# Designing a nanobody against probable prefoldin subunit 1

The target is probable prefoldin subunit 1 from Rhabditomorpha: MADEEISKAFRDLQFKTNETRMRIVQGEQNKKVNYQKMRISESTKKNLVDLDENLKYYRSVGRMFLLTDKPAEISRHEAEAKQSKEKIEAIEKQKDYLEKGLVEAETNLRELIQSRR

The starting binder is a nanobody (VHH): EVQLVESGGGLVQAGESLRLSCAASGSIFSNDAMGWYRQPPGKQREGVAAISNDDITAYAESVKGRFAISKANAKNTVYLQMNSLRPEDTAVYYCKVVIDGVEYWGQGTQVTVSS

This is the structural model for those sequences.
Amino acid sequence: MADEEISKAFRDLQFKTNETRMRIVQGEQNKKVNYQKMRISESTKKNLVDLDENLKYYRSVGRMFLLTDKPAEISRHEAEAKQSKEKIEAIEKQKDYLEKGLVEAETNLRELIQSRR
Amino acid sequence: EVQLVESGGGLVQAGESLRLSCAASGSIFSNDAMGWYRQPPGKQREGVAAISNDDITAYAESVKGRFAISKANAKNTVYLQMNSLRPEDTAVYYCKVVIDGVEYWGQGTQVTVSS
């Protein structure tokens, strides 16, 4: 029945819209977290660059202190910032993909309605 | 704007301990790294200890094992616990913070260690 097919298409579009909205909201929260991680990593790197080369550096791991060095810590924070930036970019690409998929679903529904009129 | 005030300096005998405090006013947050520097009489200012926002600590070789840096983010304060003090630790001690590429320094507190 034509009305039954159109009704199902509306329900499917509503489900896809809600699912897409939920995924976008999750992505925005994850993006916020990664922006903060990226900023902290960049700030720490910058502060370490400004610190005295002759100091001995230690990183706390649980109750232990590991001897480290300034270049190693700078490199670690650079990598962490890069990883956070890559995650942000991936989240933005996924959002664009999800939005395009929603527009496509809306278009297909409109065409279905027009074909049955 | 940002002001750093050191305290806790004084005159002590070798082997004694002091605890320096650096209280920050203004918009300093737990995300900023802080450090202690000292200028011995007639010498250039040198790094003593630092603590990052990721709790990485750093020390000059001459103070490792004797000095301990810590921070209390809720009080915008960094501390330098100085144990087993020696006459060569005599200096004006300064704290520093770097915020958005700008260095802020305190006025310094005198530490004098007598034999």
């Amino acid at each position: 029945m034509a009305d039954e097919e159109i009704s199902k298409a509306f329900r499917d579009l509503q489900f896809k819209t809600n699912e897409t909205r939920m995924r976008i909201v999750q992505g925005e929260q994850n993006k916020k977290v990664n922006y903060q991680k990226m900023r902290i990593s960049e700030s720490t790197k910058k502060n370490l660059v400004d610190l005295d080369e002759n100091l001995k550096y230690y990183r706390s791991v649980g109750r232990m202190f590991l001897l480290t060095d300034k270049p190693a810590e700078i490199s670690r924070h650079e990598a962490e910032a890069k990883q956070s930036k890559e995650k942000i970019e991936a989240i933005e690409k996924q959002k664009d993909y999800l939005e395009k998929g929603l527009v496509e679903a809306e278009t297909n529904l409109r065409e279905l309605i027009q074909s049955r009129r | 704007e940002v002001q750093l005030v050191e305290s806790g300096g004084g005159l002590v005998q070798a082997g004694e301990s002091l605890r320096l405090s650096c209280a920050a006013s203004g918009s300093i947050f737990s995300n900023d790294a802080m450090g202690w520097y000292r200028q011995p009489p007639g010498k250039q200012r040198e790094g003593v200890a630092a603590i990052s926002n990721d709790d990485i600590t750093a020390y000059a070789e001459s103070v490792k094992g004797r000095f301990a840096i810590s921070k209390a983010n809720a009080k915008n304060t960094v501390y330098l616990q100085m144990n087993s003090l020696r006459p060569e630790d005599t200096a004006v001690y300064y704290c520093k913070v770097v915020i958005d590429g700008v260095e802020y320094w305190g006025q310094g507190t005198q530490v004098t260690v007598s034999s």

The target site spans a helical stretch from I40 to D50, a loop carrying L51 and L55, strands containing K56 to S60 and F65, and a second helical stretch from E73 to E80. Both chains are numbered sequentially, without an antibody scheme.

All structures and binding outcomes here are computed predictions, not laboratory measurements. Each design is compared with the parent sequence, meaning the best so far. Substitutions are always in the binder.

## Design 1

Problem: The starting nanobody has no reliable pose, so its contacts are unknown. What does S52V/D55N/T57F in CDR2, with D100G in CDR3, do?

Solution: It comes out far ahead in the prediction and becomes the parent sequence. V52 packs against target L51 and F57 against target F65, while G100 grazes target K46. The backbones of N55 and F57 hydrogen-bond to those of target S60 and Y58. Strand pairing flanked by hydrophobic packing probably anchors CDR2, though no single substitution can be credited.

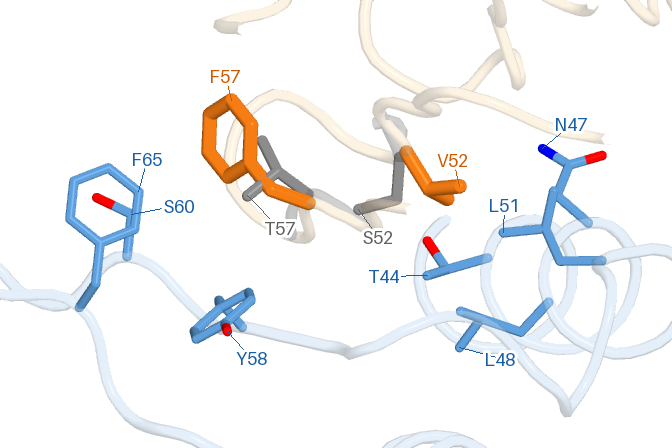
T57F and S52V near target L51, Y58 and F65, with old side chains gray, new ones orange and target residues blue. In every panel, a dashed line is a polar contact in that particular model; the description keeps to bonds found in a majority of the models.

## Design 2

Problem: In CDR2, N53 rests on target T44 and I56 on target L48. How does N53H/I56M fare?

Solution: The pair is expected to hurt. H53 still meets target T44, and M56 adds target Y57 and E73 to its L48 contact. However, binder E103 now sits near target D50, and their repulsion may offset the extra packing.

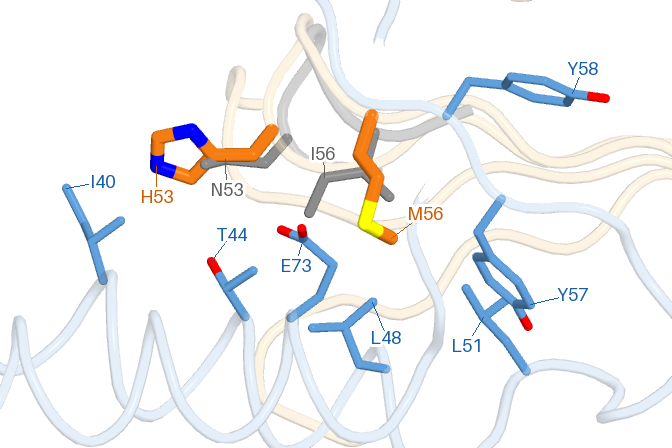
I56M and N53H near target T44, L48, Y57 and E73.

## Design 3

Problem: Binder I56, F57 and Y59 pack on target L48, F65 and Y58, respectively, and V98 grazes target N47. What follows from I56F/F57Y/Y59W/V98R?

Solution: This is expected to be a far weaker binder, with no dependable pose. Three enlarged side chains may crowd the paired strand.

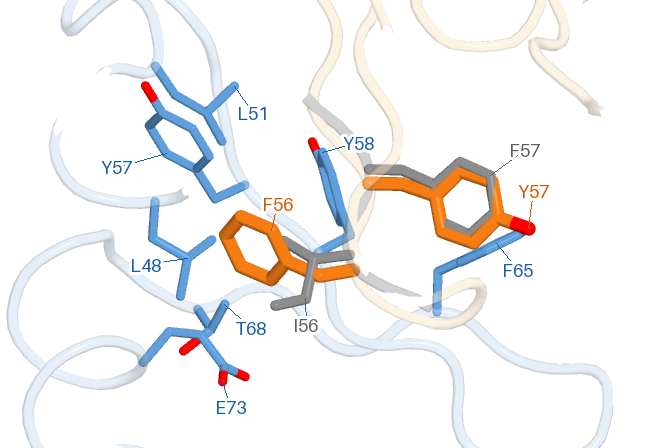
I56F and F57Y near target L48, Y57 and F65.

## Design 4

Problem: Binder N55 and F57 pair with the target strand, while D32 and G100 brush target N47 and K46. What about D32T/N55R/F57L/G100N?

Solution: The prediction is essentially unchanged, so the parent sequence stays. R55 and L57 keep the backbone bonds, and L57 still packs on target F65. T32 brushes target N47, and N100 makes no lasting contact. Backbone pairing can plausibly accommodate different side chains.

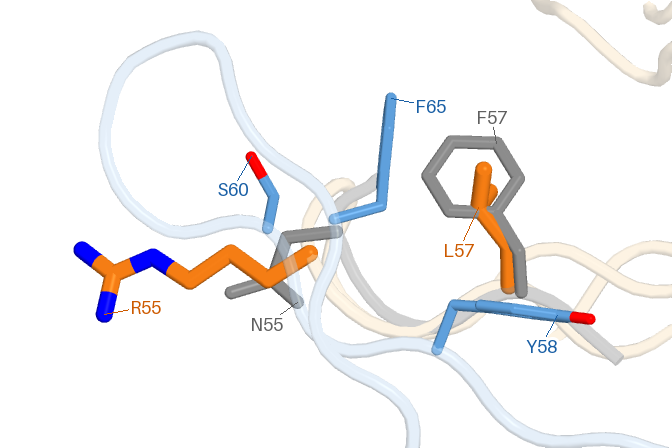
N55R and F57L beside target Y58, S60 and F65.

## Design 5

Problem: A58 in CDR2 lies against target L55 and Y57, and G100 grazes target K46. How does A58L/G100N compare?

Solution: It falls behind in the prediction. L58 adds target L51, and N100 forms a backbone hydrogen bond with target N47, but binder A33, A50 and N53 lose their packing on the helix and loop. Since G100N also appears in the neutral design 4, the likelier cause is leucine displacing its neighbors.

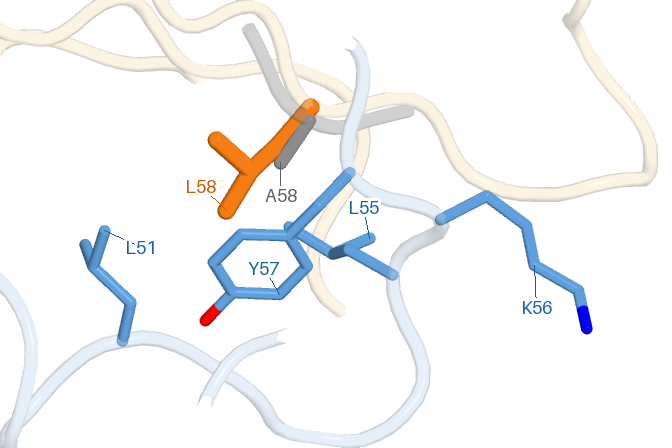
A58L near target L51, L55 and Y57.

## Design 6

Problem: Binder A58 packs on target L55 and Y57, D32 and V98 skim target N47, and G101 skims target K46. What does D32F/A58Y/V98I/G101R do?

Solution: It is expected to hurt badly, leaving no reliable pose. Tyrosine may not fit the space at 58, and R101 could repel target K46.

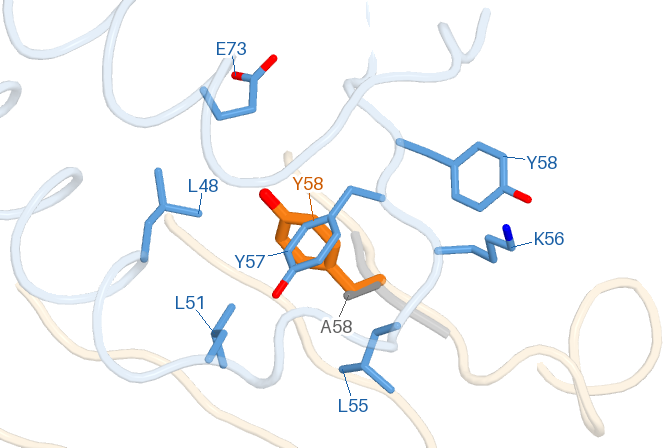
A58Y overlaid on the parent's pose, near target L51, L55 and Y57.

## Design 7

Problem: Binder V52 and F57 pack on target L51 and F65, and G100 and G101 lightly touch target K46. How does V52H/F57L/G100A/G101Q fare?

Solution: The prediction puts it far behind, without a settled pose. L57 is tolerated in design 4, so suspicion falls on the polar ring at 52 or the loss of two flexible glycines.

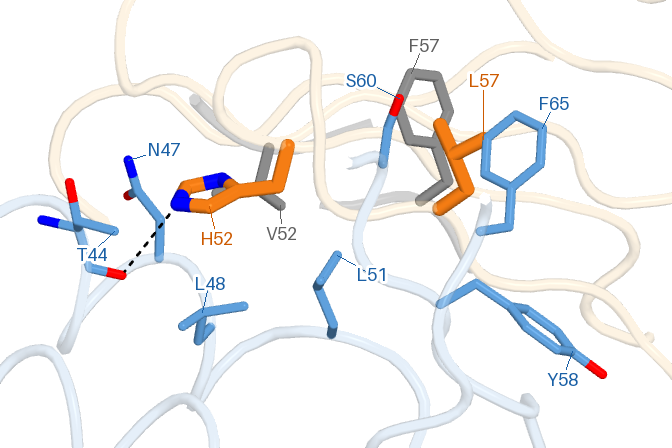
F57L and V52H near target L48, L51 and F65.

## Design 8

Problem: Binder V52 meets target L51, N55 and F57 pair with the strand, and G100 grazes target K46. What comes of V52I/N55E/F57I/G100D?

Solution: Predicted binding stays about level, and the parent sequence is kept. I52 packs on target T44, N47, L48 and L51, and I57 on target F65. E55 adds a salt bridge to target R76 and a hydrogen bond to target H77. These gains may be cancelled as binder N31 and N53 lose helix contacts and binder E103 approaches target D50.

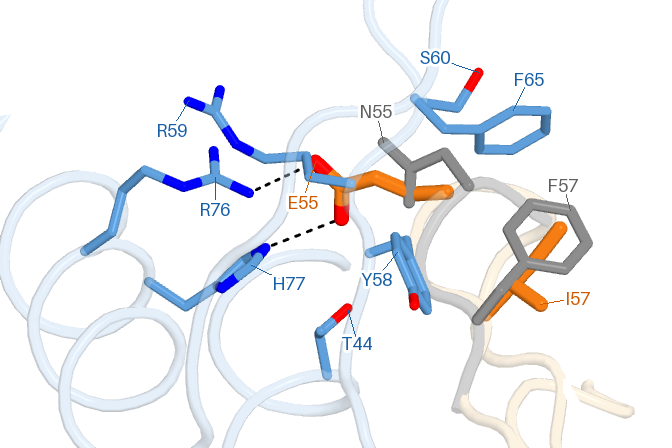
N55E and F57I near target S60, F65, R76 and H77.

## Design 9

Problem: Binder V52, I56 and F57 pack on target L51, L48 and F65, and N55 bonds to target S60. What is the effect of V52I/N55G/I56V/F57W?

Solution: A weaker binder is expected. G55 and W57 keep the backbone bonds, but V56 meets target R59 instead of L48. Binder Y59 loses its packing on target Y58, and N31 its bond to target N47. Shortening residue 56 may loosen the hydrophobic center, though its effect is not isolated.

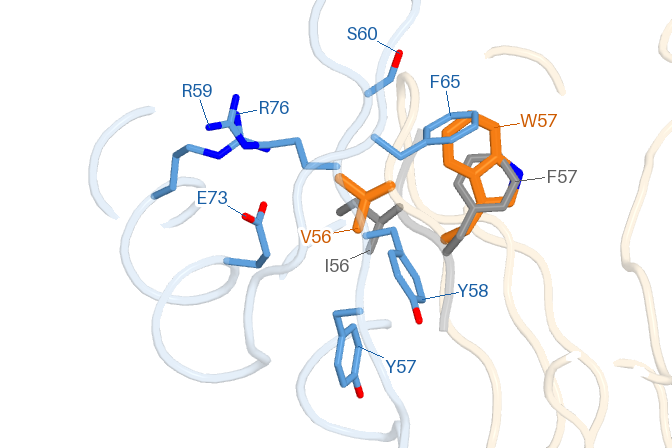
F57W and I56V near target Y58, R59, S60 and F65.

## Design 10

Problem: Binder V52, F57 and A58 cover target L51, F65, L55 and Y57, while G100 brushes target K46. How does V52W/F57E/A58P/G100L do?

Solution: It lands far behind in the prediction, with no trustworthy pose. Proline could distort the strand, glutamate is a poor partner for target F65, and tryptophan may be too large at 52.

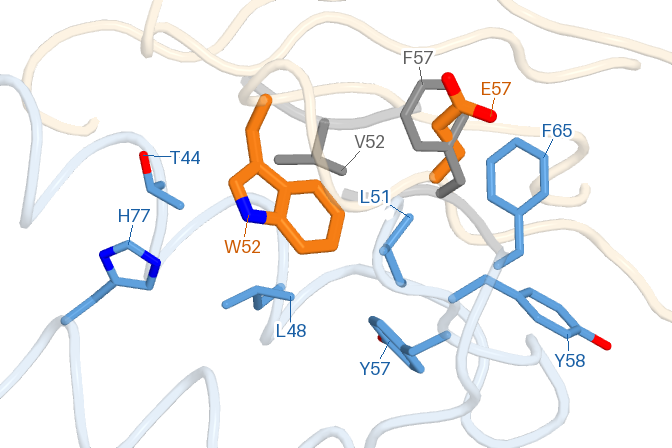
V52W and F57E near target L48, L51 and F65.

## Design 11

Problem: N31 in CDR1 hydrogen-bonds to target S43 and N47. Binder N55 and Y59 pair with target S60 and K56, and A58 packs on target L55 and Y57. What does N31Q/N55I/A58W/Y59L do?

Solution: These substitutions are expected to hurt severely, and no firm pose emerges. Bulk at 58 is again a suspect, alongside the loss of the aromatic ring at 59.

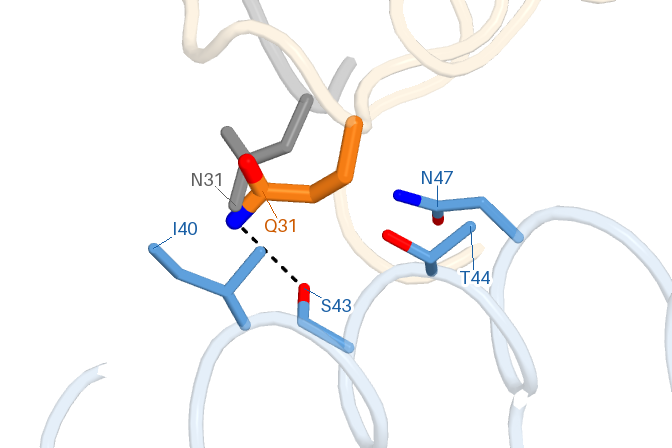
N31Q near target I40, S43 and N47.

## Design 12

Problem: Binder V52 and F57 sit on target L51 and F65, with G100 and G101 skimming target K46. Where does V52Y/F57Y/G100S/G101R stand?

Solution: It trails by a wide margin in the prediction and lacks a reliable pose. Like designs 7 and 10, it puts a ring at 52, suggesting limited room there.

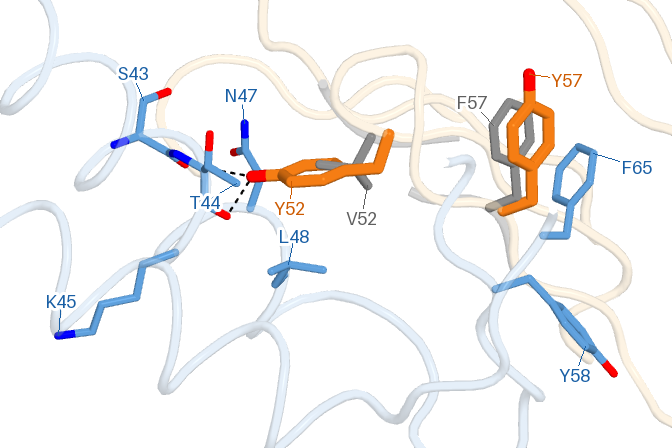
V52Y and F57Y near target N47, L48 and F65.

## Design 13

Problem: Binder N31 bonds to target S43 and N47, while I56, F57 and Y59 pack on target L48, F65 and Y58. What about N31S/I56W/F57V/Y59L?

Solution: Much weaker binding is expected, and the pose is uncertain. Tryptophan may overfill the space beside target L48 while smaller residues at 57 and 59 cover less of the strands.

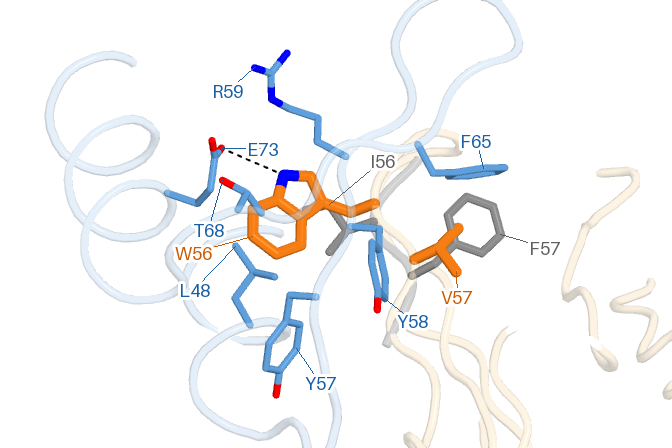
I56W and F57V near target L48, Y57 and F65.

## Design 14

Problem: Binder D32 grazes target N47, and I56, F57 and A58 pack on target L48, F65, L55 and Y57. How does D32T/I56Y/F57I/A58Y compare?

Solution: It comes out far behind in the prediction, with no clear placement. T32 and I57 each appear in neutral designs, which points toward crowding by the tyrosines.

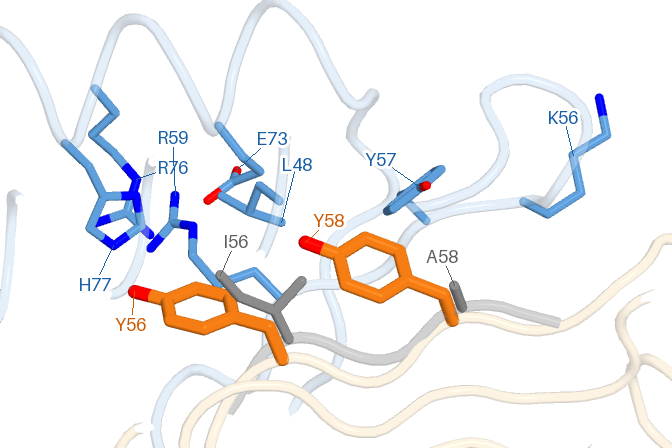
A58Y and I56Y overlaid on the parent's pose, near target L48, Y57 and E73.

## Design 15

Problem: Binder N31 bonds to the target helix, I56 meets target L48, Y59 pairs with target K56, and G100 brushes target K46. What follows from N31Y/I56T/Y59P/G100L?

Solution: The set is expected to hurt greatly, leaving no dependable pose. Proline has no backbone NH for strand pairing, and threonine offers target L48 less hydrophobic surface. Either could contribute.

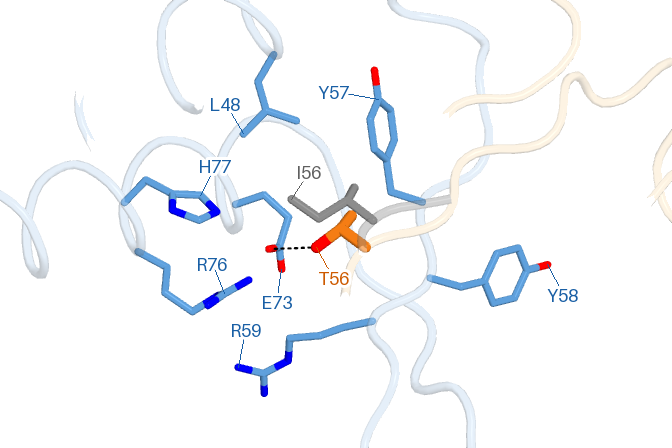
I56T near target L48, Y57 and R59.

## Design 16

Problem: Neither F29 in CDR1 nor E103 in CDR3 touches the target consistently. What does F29S/E103R do?

Solution: It is expected to help and becomes the parent sequence. R103 forms a salt bridge with target D50, as does binder K96, while S29 makes no steady contact. Reversing the charge near target D50 is the likely reason, although the substitutions are not tested separately.

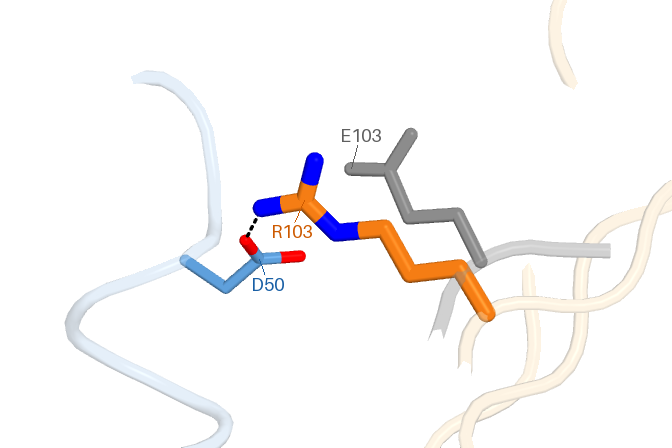
E103R beside target D50.

## Design 17

Problem: Binder V98 lightly touches target N47 and D50, and R103 forms a salt bridge with that aspartate. How does V98S/R103W fare?

Solution: The prediction is roughly a tie, so the parent sequence stands. S98 hydrogen-bonds to target N47, and W103 both packs on and hydrogen-bonds to target D50. These contacts may compensate for the lost salt bridges from binder positions 96 and 103.

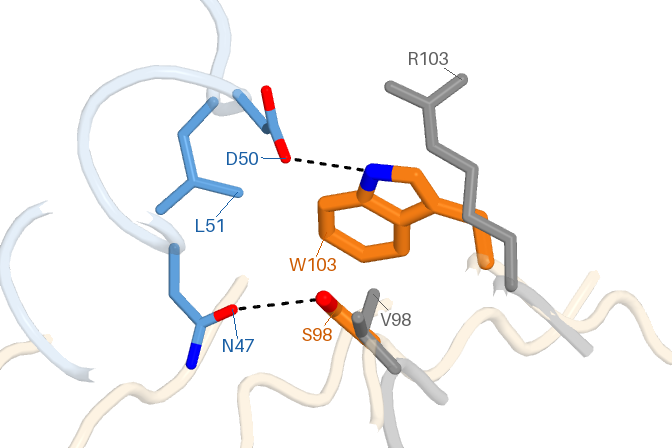
R103W and V98S near target N47, D50 and L51.

## Design 18

Problem: Binder N53 rests on target T44, V98 grazes target N47 and D50, and I99 and G101 have no lasting contacts. What comes of N53R/V98N/I99F/G101D?

Solution: It comes out ahead in the prediction and is carried forward. R53 packs along target I40, T44 and H77, hydrogen-bonds to H77 and forms a salt bridge with target E80. N98 hydrogen-bonds to target N47 and D50, D101 forms a salt bridge with target K46, and F99 makes no steady contact. Matching these polar and charged partners probably explains the shared gain.

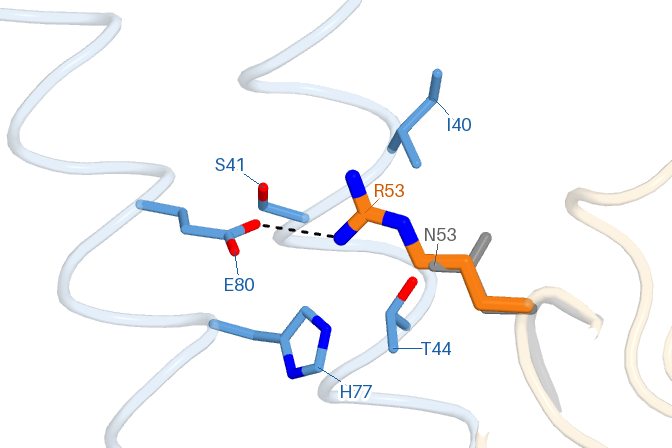
N53R near target I40, T44, H77 and E80.

## What this target wants

The best sequence overall is design 18, which also carries the substitutions of designs 1 and 16: EVQLVESGGGLVQAGESLRLSCAASGSISSNDAMGWYRQPPGKQREGVAAIVRDNIFAYAESVKGRFAISKANAKNTVYLQMNSLRPEDTAVYYCKVNFGDVRYWGQGTQVTVSS

It comes out far ahead of the start in the prediction, though its modelled interface is only moderately confident.

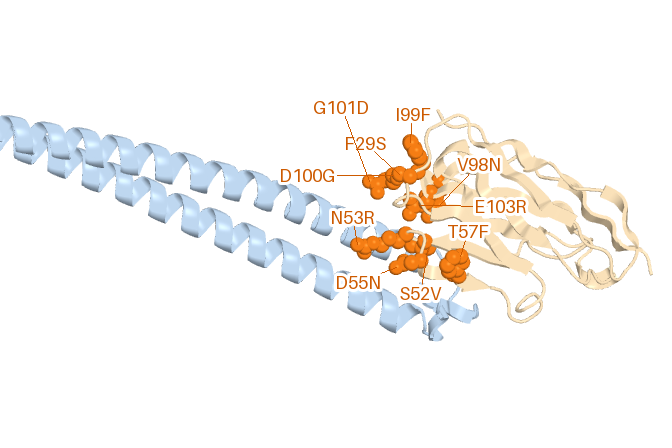
The final complex, with the target pale blue, the binder pale orange and side chains that differ from the start as orange spheres.

The predictions favor a CDR2 whose backbone at 55, 57 and 59 pairs with target S60, Y58 and K56. Around it they favor valine or isoleucine at 52 against the helix, I56 on target L48, a small A58 against target L55 and Y57, and Y59 on target Y58. Position 57 suits phenylalanine, leucine or isoleucine against target F65, while 55 accepts several polar side chains.

At the edges, the predictions favor complementary charges: binder R53 for target E80, D101 for target K46, and K96 and R103 for target D50. A small hydrogen-bonding residue at 98 suits target N47.

The predictions disfavor rings at 52 and 56, bulk at 58, proline in the paired strand, and replacement of N31 or Y59. These cautions all come from combined substitutions, so each remains an inference.